# Side-chain changes in a nanobody against a YCII-related protein

The target is a YCII-related domain-containing protein from Micrococcales: MSDDGRPSNLTSPDERTTSPTTDRYDESEDDMPEDDLPETVWFALQHSRGPTVPAGTAVADDPGIAEHYAFLRRRLAAGQLVAAGPLADEPGAGLTVLAVDTLDEAERLATRDDQSVVAGVLTVRVRPWRVVLRGSAR

The starting nanobody, numbered sequentially along its chain, is: QVQLVESGGGLVQAGGSLRLSCAASGIEVSKVNMAWYRQDPGKQRALVARIMTTGNIFYDDSVKGRFTISRDNAKNTVHLQMNSLKPEDTAVYYCNAYDSSARKAYWGQGTQVTVSS

Predicted complex (target, then binder):
Amino acid sequence: MSDDGRPSNLTSPDERTTSPTTDRYDESEDDMPEDDLPETVWFALQHSRGPTVPAGTAVADDPGIAEHYAFLRRRLAAGQLVAAGPLADEPGAGLTVLAVDTLDEAERLATRDDQSVVAGVLTVRVRPWRVVLRGSAR
Amino acid sequence: QVQLVESGGGLVQAGGSLRLSCAASGIEVSKVNMAWYRQDPGKQRALVARIMTTGNIFYDDSVKGRFTISRDNAKNTVHLQMNSLKPEDTAVYYCNAYDSSARKAYWGQGTQVTVSS
């Protein structure tokens, strides 16, 4: 499939050579980034305080925040949740990473399934995230 | 221009009832999420009840079973029926409308509820 909307065909300086020296534009040297990397795109959902939470009111104290945790549990049960949690430097801020197929699906889940967002308790920004490197640190 | 005007507040004895009303203009209450918030002196506003466009209703735990939020689409109003009132229900109550597609919230001016023991 589909190649996503982020082509990586631009030349990479990988110097592996797997072909004879008769043609420099062969497979060994000009598309290495695409050939070397499995294309994984996840979707980062960046949450912030929503407009129905008055200034000075903690988002955690709005009973609608429970709907955000219900949303996260549904994503976990569906096998779509990579990770989620509050961002420790800003009250009410959070990050959720989803493994779903398209930006449109991530947008629909983030803005229509998450009832905390529908209620205006949280607002969300959905960003496609190309996963170029993936470690195993704990 | 959206306006929300609350009414129905006042002084009532503990155990009594009040019915708050929120008259909306410039929006249709059937097409937005409607809510009641309360504010105690020196404190931040807190959600009391919310009715979503889907009809889903949420209450703060302290008012479940005593308060009922409802929507009258024909009169373009939202109500909060407040039964079994307690002195701790004393606060200014604000009507709120939230248009989730426009991501825009609107607030009324507030109405005082005072529950005497």

All structures and outcomes here are computed predictions that have not been checked by experiment.

1. The first mutant changes the nanobody's Asn56 to Leu, at a CDR2 position with no steady hold on the target. Predicted binding is stronger, and this becomes the baseline. Leu56 rests against the target's Glu67, and nearby binder residue Phe58 gains contact with target Gly64. A nonpolar side chain probably helps cover this helical surface.

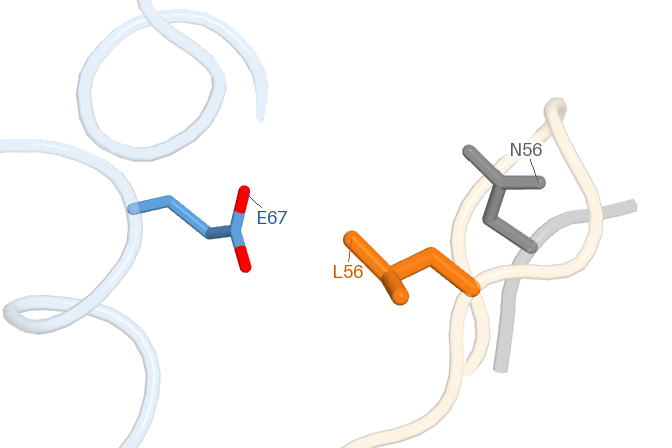
Asn56 to Leu beside target Glu67, with the old side chain in gray, the new one in orange and target residues in blue. These views use one predicted model apiece and draw its polar contacts as dashes; the text goes by what most predictions agree on, which may be fewer bonds.

2. In CDR3, Ser100 lies against the target's Val118. Changing Ser100 to Leu reduces predicted binding, so serine stays. Leucine keeps that contact, but the binder's Tyr98 loses its own with Val118, suggesting that the extra bulk disturbs the local fit.

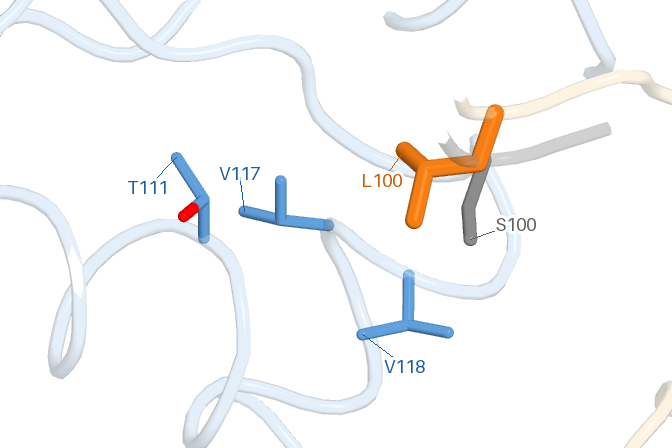
Ser100 to Leu, with target Thr111, Val117 and Val118.

3. Next comes Tyr98 to His. This CDR3 tyrosine nestles among the target's Pro51, Thr52, Val118, Ala119 and Gly120. The mutant ranks far lower and is dropped. The model cannot place it with confidence, perhaps because the smaller, more polar ring is a poor bridge between these two stretches of the target.

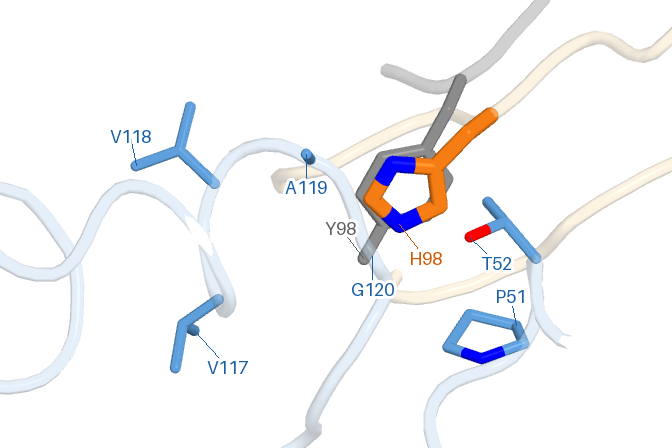
Tyr98 to His, with target Pro51, Thr52 and Val117 through Gly120.

4. Arg103, also in CDR3, only grazes the target's Thr111 and Val124 in the baseline. With Arg103 to Ser, predicted binding is weaker, and arginine is kept. Serine makes no lasting contact and may be too short to reach, although such faint contacts are a thin explanation.

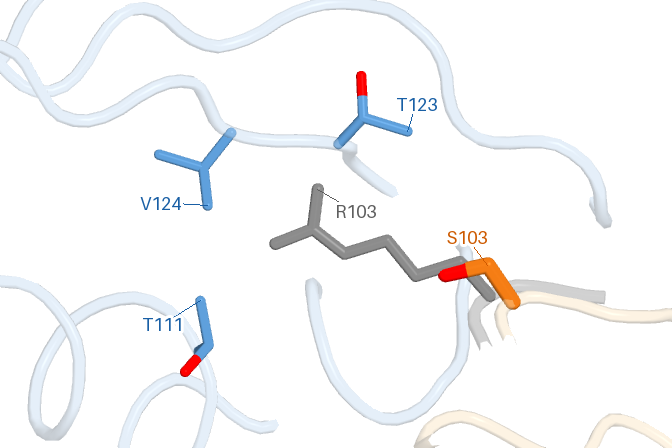
Arg103 to Ser, with target Thr111, Thr123 and Val124.

5. Ser100 to Ile puts a branched side chain where serine meets the target's Val118. By the model, this mutant is less likely to bind, and it is set aside. Isoleucine touches target Val117 as well as Val118, yet the added contact brings no benefit. Together with the leucine result, this suggests a preference for something small or polar.

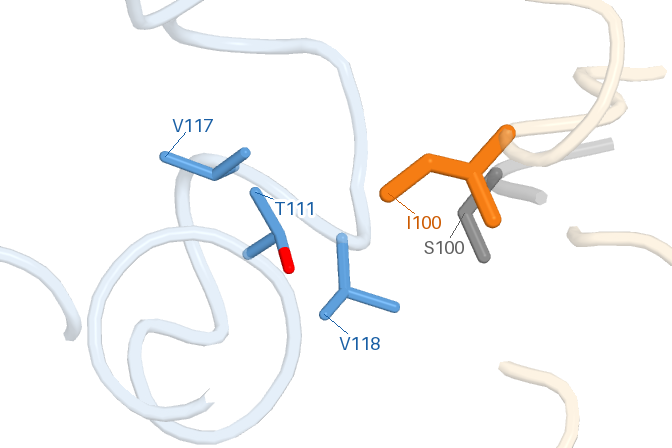
Ser100 to Ile, with target Thr111, Val117 and Val118.

6. Tyr59 to Asn alters a CDR2 residue that just brushes the target's Pro63. Predicted binding is essentially unchanged, and the baseline stands. Asparagine is equally distant, so the ring seems to contribute little. The binder's Leu56 also loses contact with target Glu67, apparently at little cost.

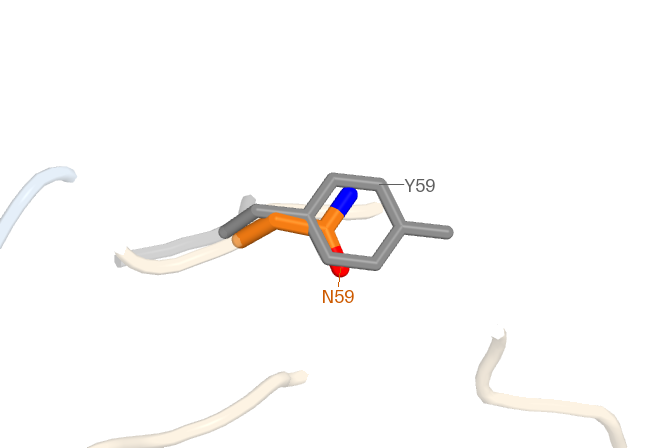
Tyr59 to Asn, with no target residue near enough to be drawn.

7. Tyr98 to Arg replaces the ring lying between the target's Pro51–Thr52 and Val118–Gly120 segments. Predicted binding is much weaker, so tyrosine remains. No reliable arrangement of the complex emerges. A flexible, charged chain is probably, like histidine, a poor substitute for a broad aromatic face on this largely nonpolar patch.

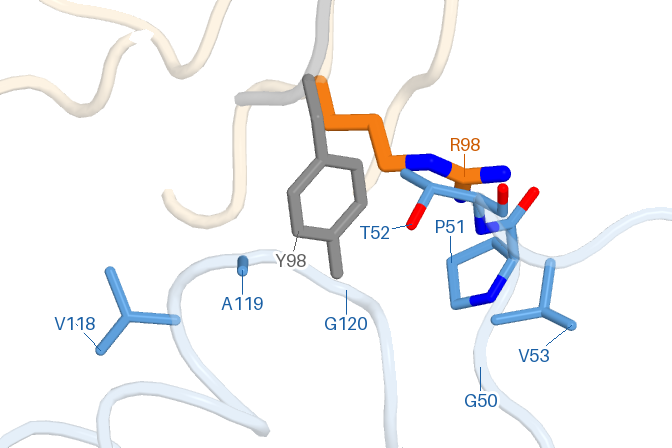
Tyr98 to Arg, overlaid on the baseline's pose, with target Gly50 through Val53 and Val118 through Gly120.

8. In CDR2, Arg50 forms a salt bridge with the target's Asp62 and leans on its Ala119. The substitution Arg50 to His ranks far lower and is discarded. Its position on the target is uncertain. Histidine is shorter and mostly uncharged at neutral pH, so it is unlikely to preserve the salt bridge.

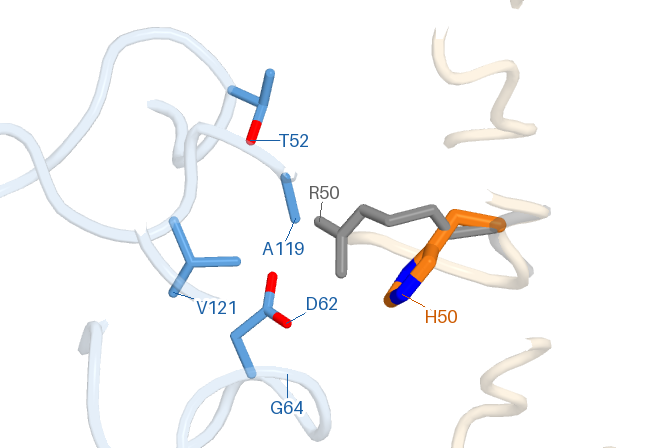
Arg50 to His, overlaid on the baseline's pose, with target Thr52, Asp62, Gly64, Ala119 and Val121.

9. Arg50 to Ser puts a small hydroxyl side chain in place of the one meeting target Asp62 and Ala119. Predicted binding falls sharply, and arginine is retained. Again the model finds no convincing way to dock the nanobody, plausibly because serine has neither the reach nor the charge to pair with Asp62.

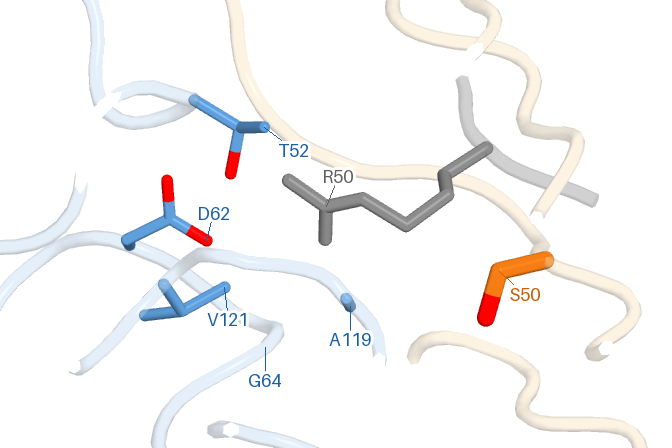
Arg50 to Ser, with target Thr52, Asp62, Gly64, Ala119 and Val121.

10. Met52 to Leu changes a CDR2 residue that sits on the target's Val118 and Ala119. Predicted binding is improved, making this the new baseline, with Leu56 carried along. Leu52 touches only Ala119, and the contacts around it rearrange. The binder's Thr54 now hydrogen-bonds to target Gln115, Leu56 settles against that same glutamine, and framework Gln44 bonds to the backbone of target Gly56. Meanwhile, binder Arg50 lets go of Ala119 and Tyr98 of Val118. The more compact leucine may allow CDR2 to seat better against the helix.

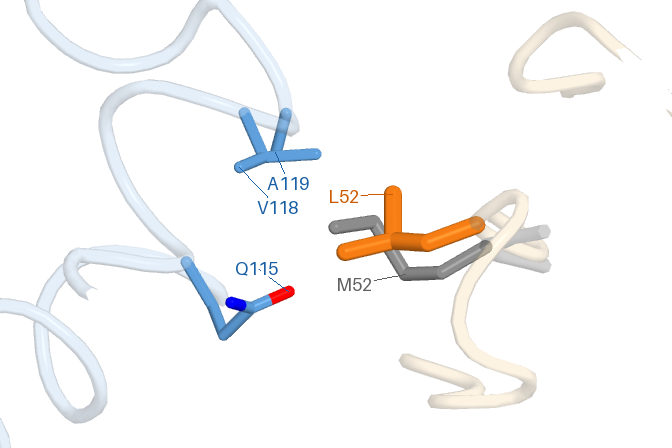
Met52 to Leu, with target Gln115, Val118 and Ala119.

11. The same position, now resting on target Ala119, goes from Leu52 to Tyr. This mutant is much less likely to bind, by the model, and leucine stays. There is no dependable pose to inspect, but a space that takes methionine or leucine may be too tight for a large, rigid ring.

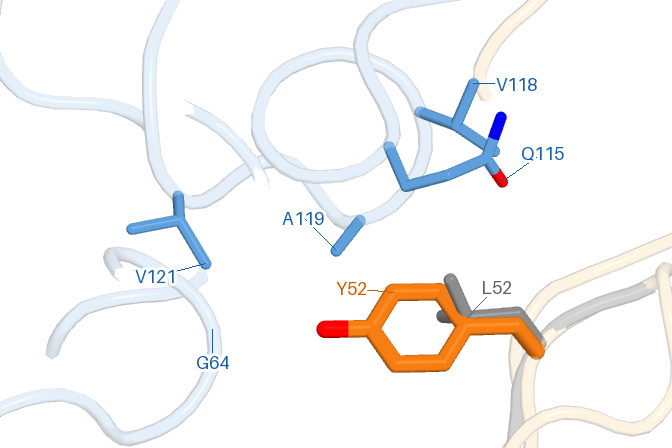
Leu52 to Tyr, overlaid on the baseline's pose, with target Gly64, Gln115, Val118, Ala119 and Val121.

12. Ala105 to Gln lengthens a CDR3 residue that has no consistent contact with the target. Predicted binding is much stronger, and Gln105 joins Leu52 and Leu56 in the baseline. The glutamine hydrogen-bonds to the backbone of target Pro51 and lies against target Thr52. Its length and amide group seem to let it engage a loop that alanine cannot reach.

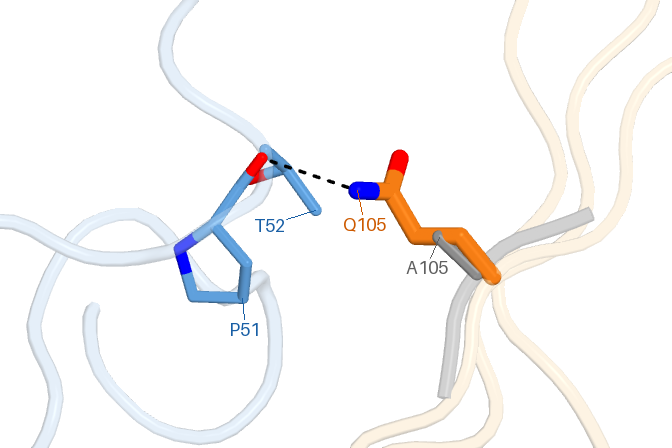
Ala105 to Gln, with target Pro51 and Thr52.

13. In this baseline, the binder's Arg50 bonds to the backbone of target Thr52 as well as pairing with Asp62. Changing Arg50 to Leu greatly reduces predicted binding, so it is not adopted. The model cannot settle on a binding position. Leucine can form neither polar interaction, and hydrophobic bulk appears to be no replacement.

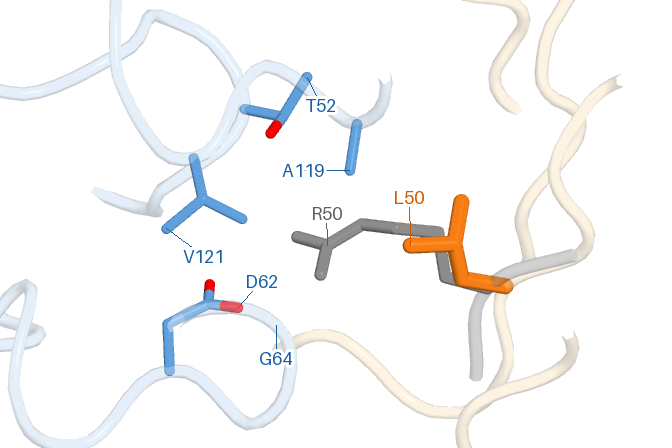
Arg50 to Leu, with target Thr52, Asp62, Gly64, Ala119 and Val121.

14. Thr54 to Asn swaps the CDR2 residue that hydrogen-bonds to the target's Gln115. The mutant ranks about level with the baseline, which keeps threonine. Asparagine makes a bond to the same partner, so either small polar side chain seems able to do the job.

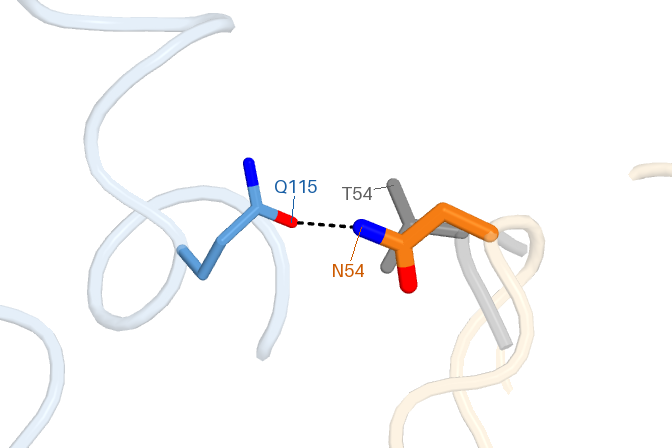
Thr54 to Asn, with target Gln115.

15. The binder's Arg103 hydrogen-bonds to the backbone of target Val124 in the current baseline. After Arg103 to Asn, predicted binding is about the same, and arginine stays. Asparagine gives up the bond and only skims target Pro51, so that bond appears dispensable here. The contacts do not explain why serine fared worse, though it was tested on an earlier baseline.

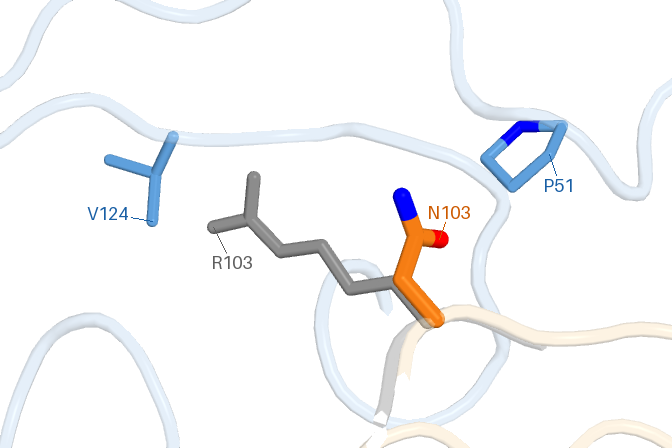
Arg103 to Asn, with target Pro51 and Val124.

16. Arg50 to Tyr places an aromatic ring at the position linking target Thr52 and Asp62. Predicted binding is far weaker, and the substitution is rejected. Tyrosine makes neither link and only lightly touches target Gly64 and Ala119. Binder residues Leu52 and Thr54 gain contact with target Val118, and Thr54 also presses against Gln115. In the framework, however, Tyr37 loses target Thr52 and Pro54, and Gln44 loses target Ala55. Arginine may therefore help hold the framework against that loop.

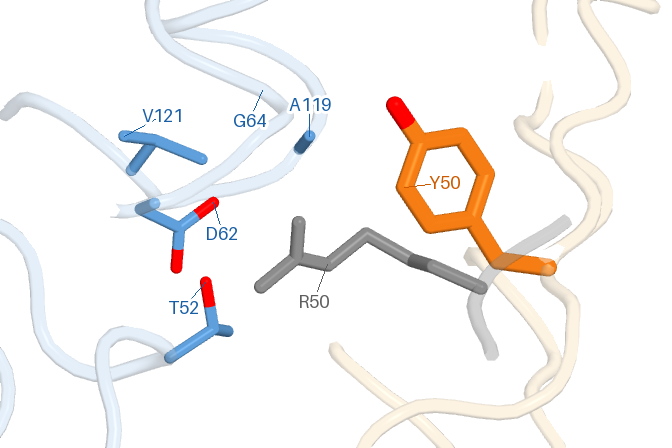
Arg50 to Tyr, with target Thr52, Asp62, Gly64, Ala119 and Val121.

17. Arg50 to Ser is tried again, now with Leu52 and Gln105 present and the arginine bonded to target Thr52 and Asp62. It ranks far lower, leaving the baseline in place. Serine finds no steady partner, and the nanobody shifts on the target. The gains elsewhere apparently cannot make up for losing arginine's reach and charge.

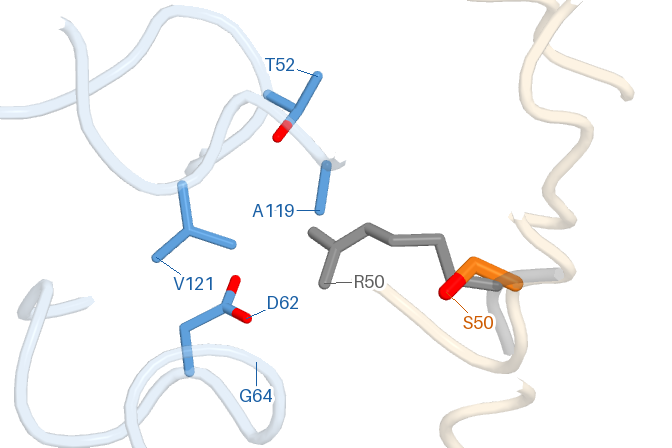
Arg50 to Ser in the later baseline, with target Thr52, Asp62, Gly64, Ala119 and Val121.

The best design overall is mutant 12, which combines Asn56 to Leu, Met52 to Leu and Ala105 to Gln. It ranks far higher than the starting nanobody, and the model is confident of its interface.

Its sequence is: QVQLVESGGGLVQAGGSLRLSCAASGIEVSKVNMAWYRQDPGKQRALVARILTTGLIFYDDSVKGRFTISRDNAKNTVHLQMNSLKPEDTAVYYCNAYDSSARKQYWGQGTQVTVSS

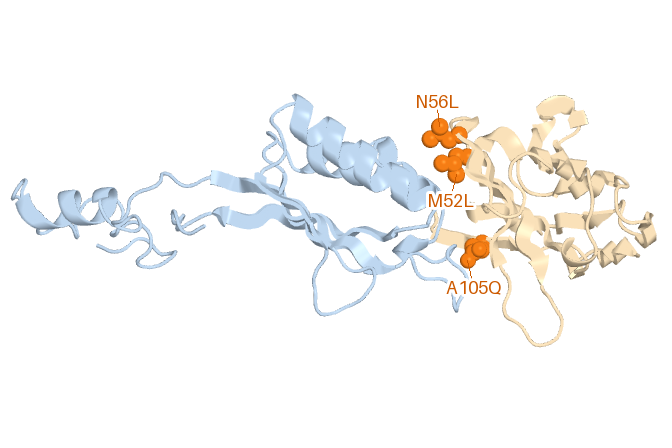
The final complex, with the target in pale blue, the nanobody in pale orange and the changed side chains as orange spheres.

For this target, the predictions favor a binder built around Arg50 and Tyr98. The long, positive arginine reaches the target's Asp62 and Thr52 backbone, while the tyrosine ring spans its Pro51, Thr52, Ala119 and Gly120. Every replacement tried at either position sharply reduces predicted binding.

Around these anchors, the model prefers a glutamine at binder position 105 to bond with the target's Pro51 backbone, and a compact hydrophobic leucine at 52 over target Ala119. Near target Gln115, it favors leucine at 56 and accepts either threonine or asparagine at 54. The binder's Asn33, Tyr37, Gln44, Leu47 and Phe58 also contact the target, but their importance is untested.

Binder position 59 tolerates asparagine, as does 103. Beyond disturbing the anchors, the predictions argue against a large ring at 52, bulky hydrophobic residues in place of Ser100, and serine at 103.